Researcher: The target is ribosomal silencing factor RsfS from Acidobacteriota.

Target sequence: MENVDLFVNTVINAAEDKKAENIEVLKVSDLTTIADFFVIMTGNSKVQNQAIADAIVEKAGKKGLFSVEGYDLAEWILLDYGSVIVHIFTPEKREFYDLESLWADAEKILKRDEN

Starting binder: MSIEEEVEELLENFDELFDKMEEKLERYAKSGDAEALEKLLGNLQALFPLFRVKLKRILGGDPEKFEEILEKMEKRYNKAESKIKEEIEKARRR

Folding the sequences together gives this model.
């Protein structure tokens, strides 16, 4: 662990500044080797999703950012920070891909700064 | 852990998840449950990009090996996707 809780909180706060909705953190480390955590959220438009991604990269930094997928179409933007992958969906694509059902056994982690 | 060991671990995880998805496919196809099959298709289509991203992180420095492994993963993915779509069409016709 180093500061994964702090990193995730930074991501969440940046996303909330751009009005991201339904932010959920899934601990997937016991279920897959892809990552340790998924941070999943929804924006209401492609432009808002791009703004959310930009804010996250600005506040969390480019250090440790391995790749960005889907930025141009912005129906699903993936920010690969290695142990943490951030997923920014439009509502329709979030329902279609339904990562939450795919990883239904994952521990859901409450956002500490909101409580 | 070596690069070879990381690739092997990823492929085992990929195969385990695809085995589980194929079991669900068989079950939902038998019951003709088009809604469950459609959800399975969405999950399948999310899985492949996630594994590709991880594989790129491991093998991004070896593009020939990356493409070799990706092609094997893609072959299994394409087969599963085609089968799910076929079963959705069958279930909708009933």
């Amino acid at each position: 662990m180093e500061n994964v809780d702090l990193f995730v909180n930074t991501v969440i706060n940046a996303a909330e500044d751009k009005k991201a909705e339904n932010i959920e953190v899934l601990k997937v480390s016991d279920l897959t080797t892809i990552a340790d955590f998924f941070v999943i959220m929804t924006g209401n438009s492609k432009v808002q999703n791009q703004a959310i991604a930009d804010a996250i990269v600005e506040k969390a930094g480019k250090k440790g950012l391995f790749s960005v997928e889907g930025y141009d179409l912005a129906e699903w933007i993936l920010l690969d920070y290695g142990s943490v992958i951030v997923h920014i969906f439009t509502p329709e694509k979030r329902e279609f891909y339904d990562l939450e059902s795919l990883w239904a056994d994952a521990e859901k982690i409450l956002k500490r700064d909101e409580n | 852990m070596s690069i070879e060991e990381e690739v092997e671990e990823l492929l085992e995880n990929f195969d385990e998840l695809f085995d589980k998805m194929e079991e669900k496919l068989e079950r939902y196809a038998k019951s003709g449950d088009a809604e469950a099959l459609e959800k399975l298709l969405g999950n399948l289509q999310a899985l492949f990009p996630l594994f590709r991203v991880k594989l790129k992180r491991i093998l991004g420095g070896d593009p020939e090996k990356f493409e070799e492994i990706l092609e094997k993963m893609e072959k299994r993915y394409n087969k599963a996707e085609s089968k799910i779509k076929e079963e959705i069409e069958k279930a909708r016709r009933r």

Modeller: All structures and binding effects here are computational predictions, not experimental measurements.

Researcher: What does L47Q/R57F do to the binder?

Modeller: The modelled interaction gets much weaker, with no reliable placement of the binder. In its second helix, L47 originally rests against target L102 and W103, while R57 forms a salt bridge with target D80 and hydrogen-bonds to the backbone at I34 and G82. Glutamine is less hydrophobic and phenylalanine cannot make those bonds, so either could be responsible. The starting design remains the reference.

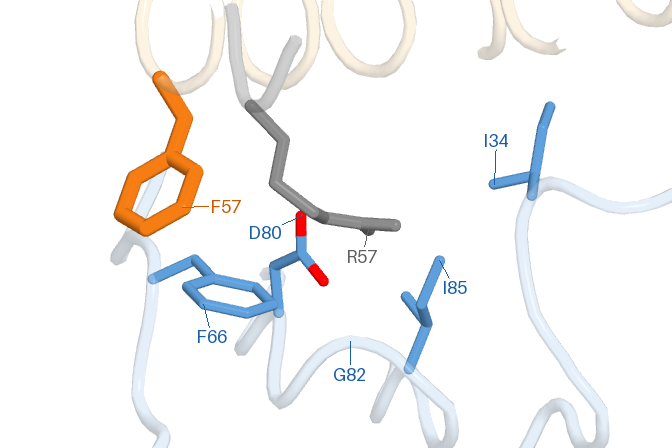
R57F near target I34, F66, D80 and G82, with the old side chain gray, the new one orange and target residues blue. Only one of the repeated predictions is pictured each time, with dashes for its possible hydrogen bonds; the discussion ignores those that don't recur across predictions.

Researcher: How does K39T/L50I/G61N compare?

Modeller: It weakens the modelled interaction and is dropped. In the second helix, T39 gives up the salt bridge to target D98. I50 keeps leucine's contacts with target I34 and F38 and adds W76, H87 and W103, while N61, in a loop, makes no lasting contact. The lost charge pair may matter, but this candidate cannot separate the changes.

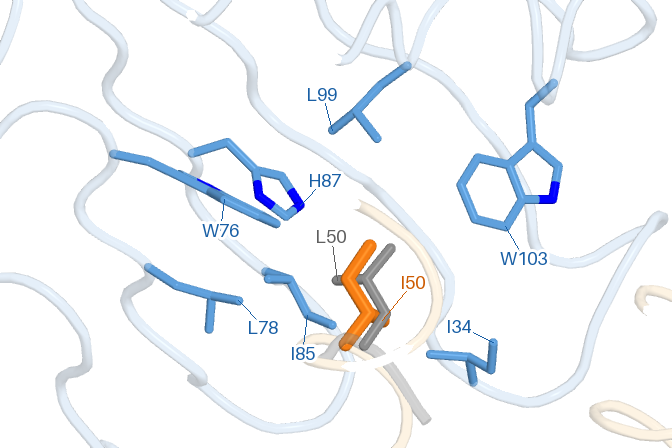
L50I among target I34, W76, H87 and W103.

Researcher: And L17R/G42F/L50V?

Modeller: The modelled interaction is far weaker, and without a trustworthy pose I can only infer why. Arginine puts charge where first-helix L17 meets target W103, phenylalanine adds bulk where G42 skims target F96 and Y97, and valine shortens the side chain facing target I34 and F38. The reference stays.

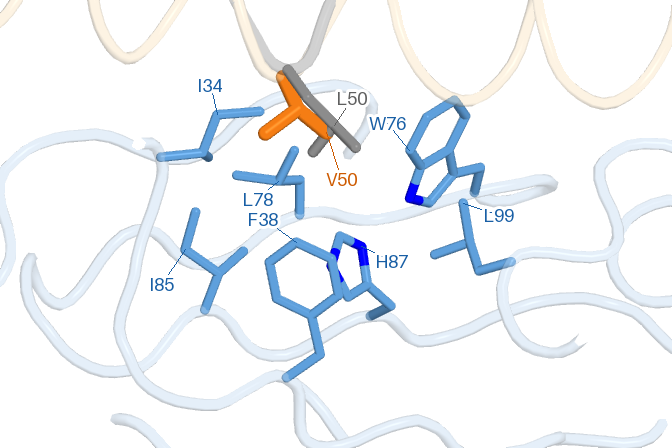
L50V laid onto the earlier design's pose, near target I34, F38 and W76.

Researcher: What about K54E, in the second helix?

Modeller: The modelled interaction gets stronger, making this the new reference. Lysine hydrogen-bonds to the backbone of target T33. Glutamate bonds to its side chain instead and nestles against it, while keeping contact with I34. Binder N13 also gains a bond to T33. A carboxylate accepts hydrogen bonds well, which plausibly suits this threonine's hydroxyl.

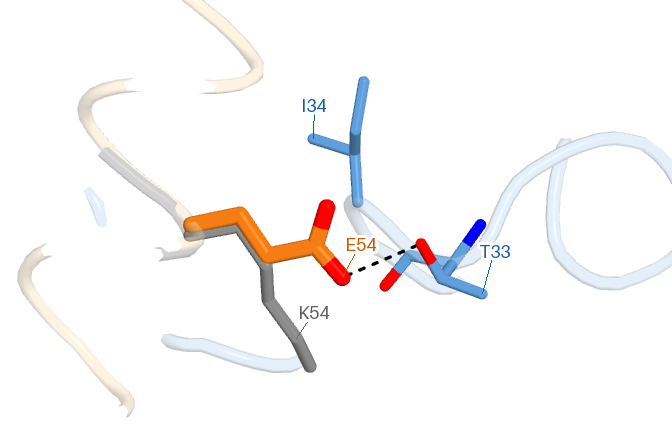
K54E beside target T33 and I34.

Researcher: What happens with N13Q/Q45T/K56S?

Modeller: We get a weaker modelled interaction, so the reference holds. Q13, in the first helix, keeps the bonds to target T32 and the T33 backbone but loses the T33 side chain. The shorter T45 only grazes target F96 and Y97, which glutamine lies against. S56 loses the salt bridge to target E69, though binder R52 picks one up. Any of these losses could contribute.

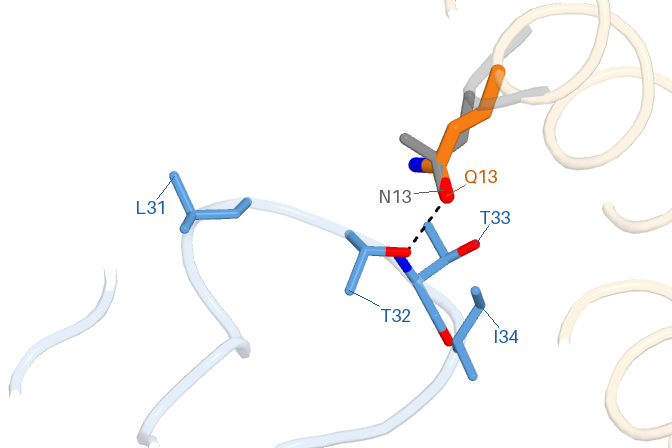
N13Q beside target T32 and T33.

Researcher: How does A46F fare?

Modeller: It makes the modelled interaction much weaker and is discarded. Alanine sits on the second helix against target W76 and Y97. Phenylalanine also reaches F38, H87, F89, L99, L102 and W103, but binder Q45 loses Y97 and N13 loses its bond to the T33 side chain. The ring probably crowds a snug site, so touching more residues need not mean fitting better.

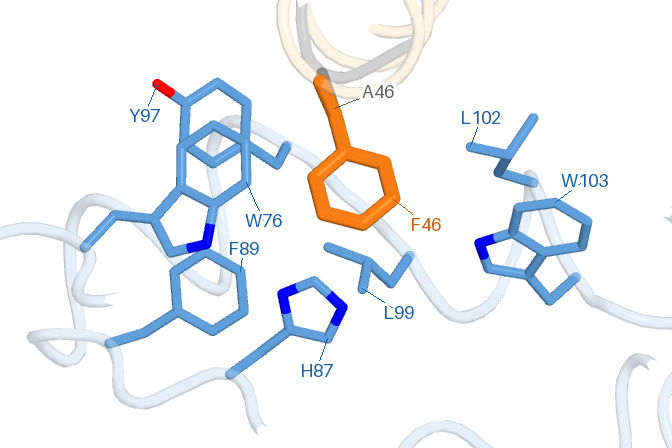
A46F among target W76, H87, F89, Y97 and W103.

Researcher: And N13A/Q45M?

Modeller: The modelled interaction weakens sharply, and neither change is kept. A13 cannot form asparagine's hydrogen bonds to target T32 and T33, while M45 still lies against F96 and Y97. Binder L47 also loses target W103, and L50 and F51 lose I34. That suggests a wider shift in fit, which I cannot assign to either change.

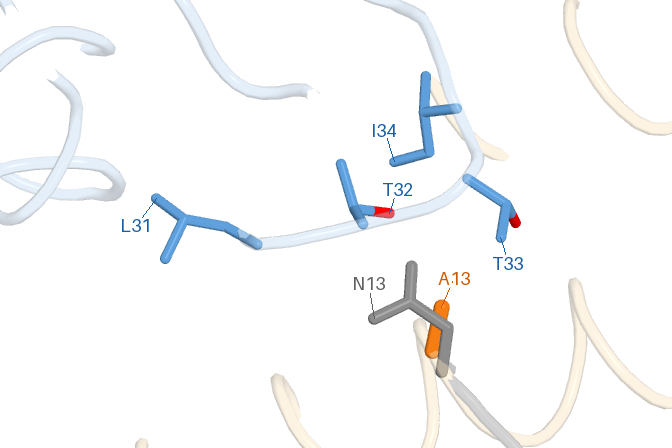
N13A near target T32 and T33.

Researcher: What does N13E do alone?

Modeller: The modelled interaction is about the same, so the reference stands. Glutamate preserves the hydrogen bonds to target T32 and T33. Binder L41 gains contact with target F96 and V53 with E69, but E54 loses its hold on T33. These effects may cancel.

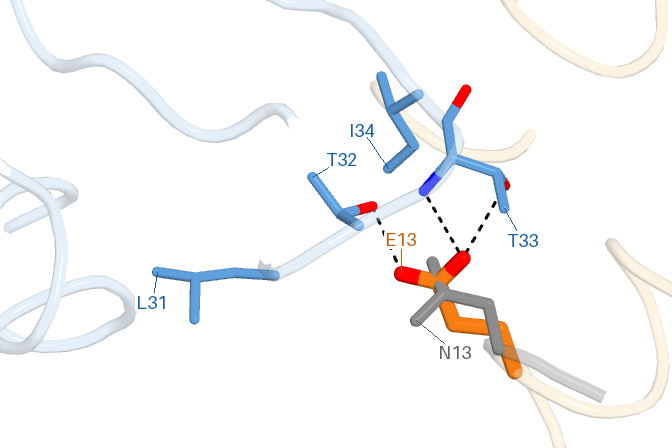
N13E beside target T32 and T33.

Researcher: What about L10A/N13E/E38Q?

Modeller: This gives a stronger modelled interaction and becomes the reference. In the first helix, A10 only brushes target T33, as leucine does, and E13 bonds to T32 and T33. In the second, Q38 now grazes target F96, R57 settles against D80, and E54 keeps its T33 bond. Since N13E alone is neutral, the gain presumably needs at least one of the other changes, though their own faint contacts do not explain it.

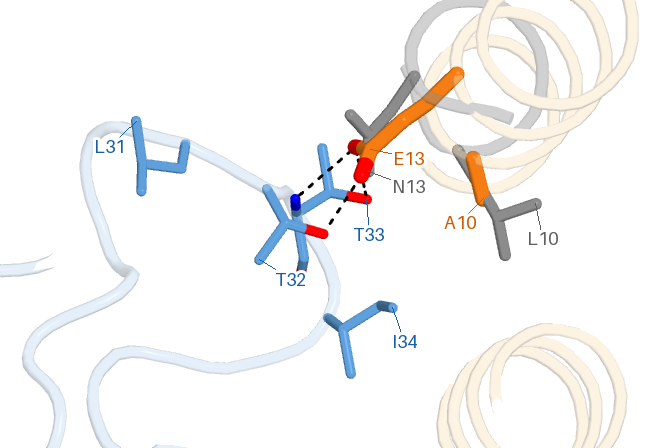
N13E and L10A near target T32 and T33.

Researcher: How about L47F/E54M/K56N?

Modeller: The modelled interaction gets weaker, and the candidate is set aside. F47 retains target L102 but loses W103. M54 still touches target T33 and I34 without glutamate's hydrogen bond, and N56 lacks the charge to pair with E69. Each gives something up, so no single cause stands out.

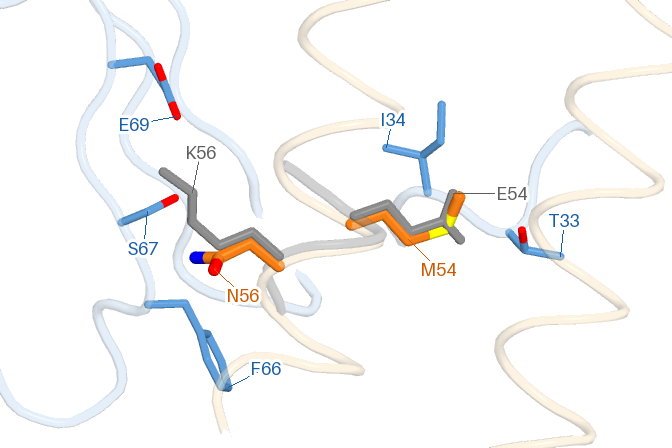
E54M and K56N near target T33, I34 and E69.

Researcher: And E13S?

Modeller: There is little change in the modelled interaction, and we keep E13. Serine touches target T33 but makes none of glutamate's hydrogen bonds, and binder L41 loses target F96. Those bonds therefore seem dispensable here, which cautions against blaming the N13A/Q45M result on their loss alone.

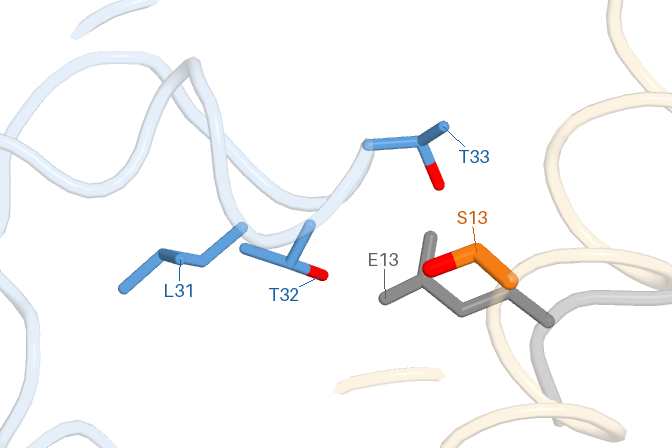
E13S near target T32 and T33.

Researcher: What comes of A34L/F51Y?

Modeller: The modelled interaction holds roughly level, as does the reference. Binder position 34, in the second helix, has no stable target contact with either side chain. Y51 leans on target I34 just as phenylalanine does, so the ring appears to serve with or without a hydroxyl. Binder E13 trades a T33 hydrogen bond for simple contact.

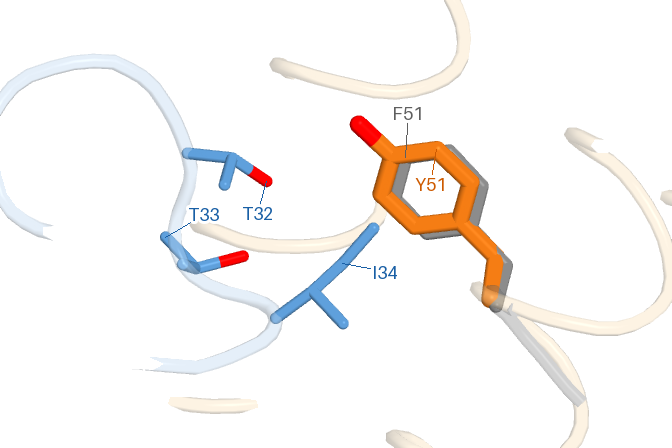
F51Y beside target T33 and I34.

Researcher: What does L47R/R57L give?

Modeller: A far weaker modelled interaction, with no dependable pose, so it is not kept. Arginine brings charge to the hydrophobic spot by target L102 and W103, and leucine cannot pair with D80 or bond to the I34 backbone. As with L47Q/R57F, both positions change together, so their shares stay unknown.

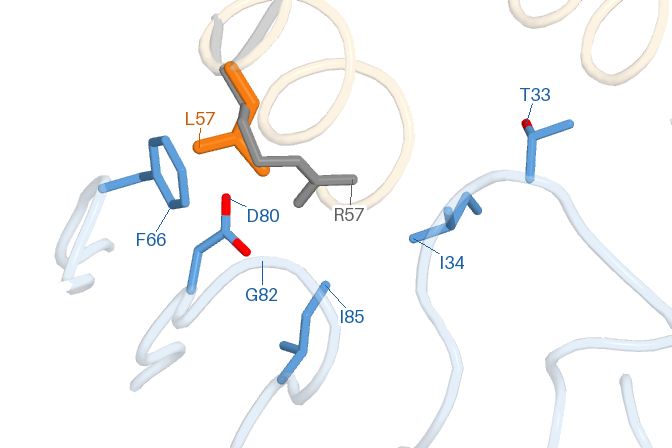
R57L laid onto the earlier design's pose, near target I34, F66, D80 and G82.

Researcher: And A10S?

Modeller: It leaves the modelled interaction essentially unchanged, and A10 stays. Both small side chains only skim target T33. Binder E54 gains a bond to the backbone of target I34, without evident benefit.

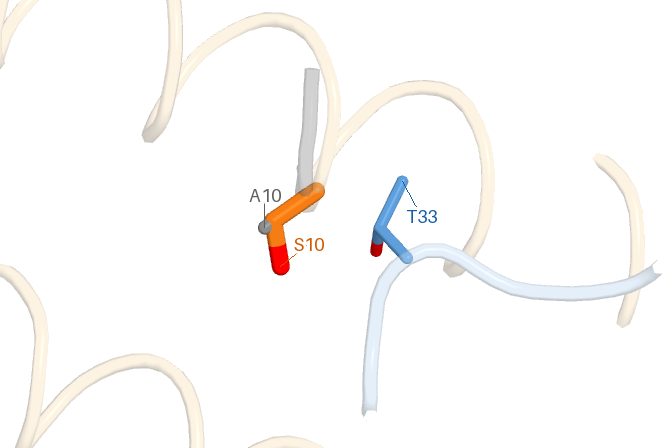
A10S near target T33.

Researcher: How does L17N/P49V do?

Modeller: The modelled interaction strengthens, and both changes enter the reference. By now L17 has no persistent target contact, nor does asparagine. V49 rests against target W76 as proline does, and binder K39 gains a bond to the backbone of target E95. Replacing proline restores a backbone NH and may regularise the second helix, but that is an inference, and neither change is isolated.

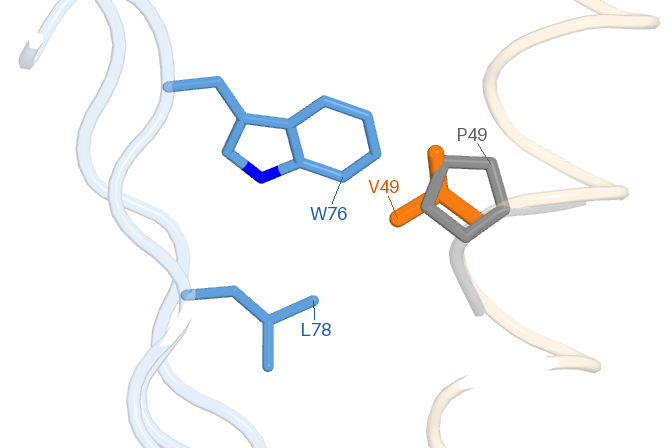
P49V beside target W76 and L78.

Researcher: What about A10D/E13D/E54Y?

Modeller: The modelled interaction comes out weaker, so the reference remains. D10 gains a hydrogen bond to target T33, but the shorter D13 and bulky Y54 lose theirs and make only glancing contact. Binder L47 also loses target L102, and F51 loses I34. New contacts, including binder F14 with target I34, apparently do not compensate.

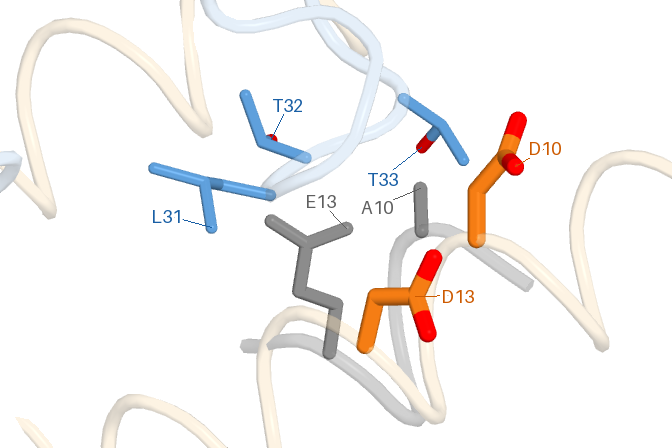
E13D and A10D near target T32 and T33.

Researcher: Which design is best overall?

Modeller: The one carrying L10A/N13E/L17N/E38Q/P49V/K54E. Its modelled interaction is much stronger than the starting design's, and its interface is confidently predicted.

Final binder: MSIEEEVEEALEEFDENFDKMEEKLERYAKSGDAEALQKLLGNLQALFVLFRVELKRILGGDPEKFEEILEKMEKRYNKAESKIKEEIEKARRR

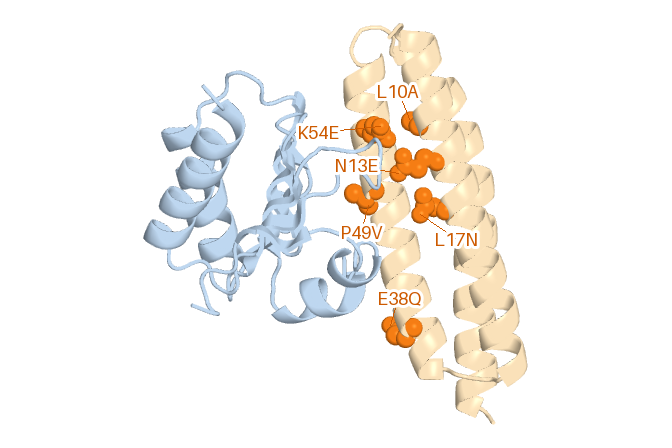
The whole final complex, with the target pale blue, the binder pale orange and side chains that differ from the start as orange spheres.

Researcher: What does this target want from a binder?

Modeller: The predictions favor a helix with a closely fitted hydrophobic face: small A46 against target W76 and Y97, L47 against L102 and W103, V49 against W76, L50 against I34, F38 and W103, and phenylalanine or tyrosine at 51 against I34.

Around that face they favor polar partners: E54 for target T33, R57 for D80, K56 for E69, K39 for D98, and N43 for the Y97 and D98 backbone, with Q45 lying along F96 and Y97. Binder position 13 accepts asparagine, glutamate or serine in the backgrounds tried.

The clearest single-change lessons are to use glutamate rather than lysine at 54 and to avoid a bulky ring at 46. The predictions also discourage polar residues at 47 and removing the salt bridges, though that evidence comes only from combined changes.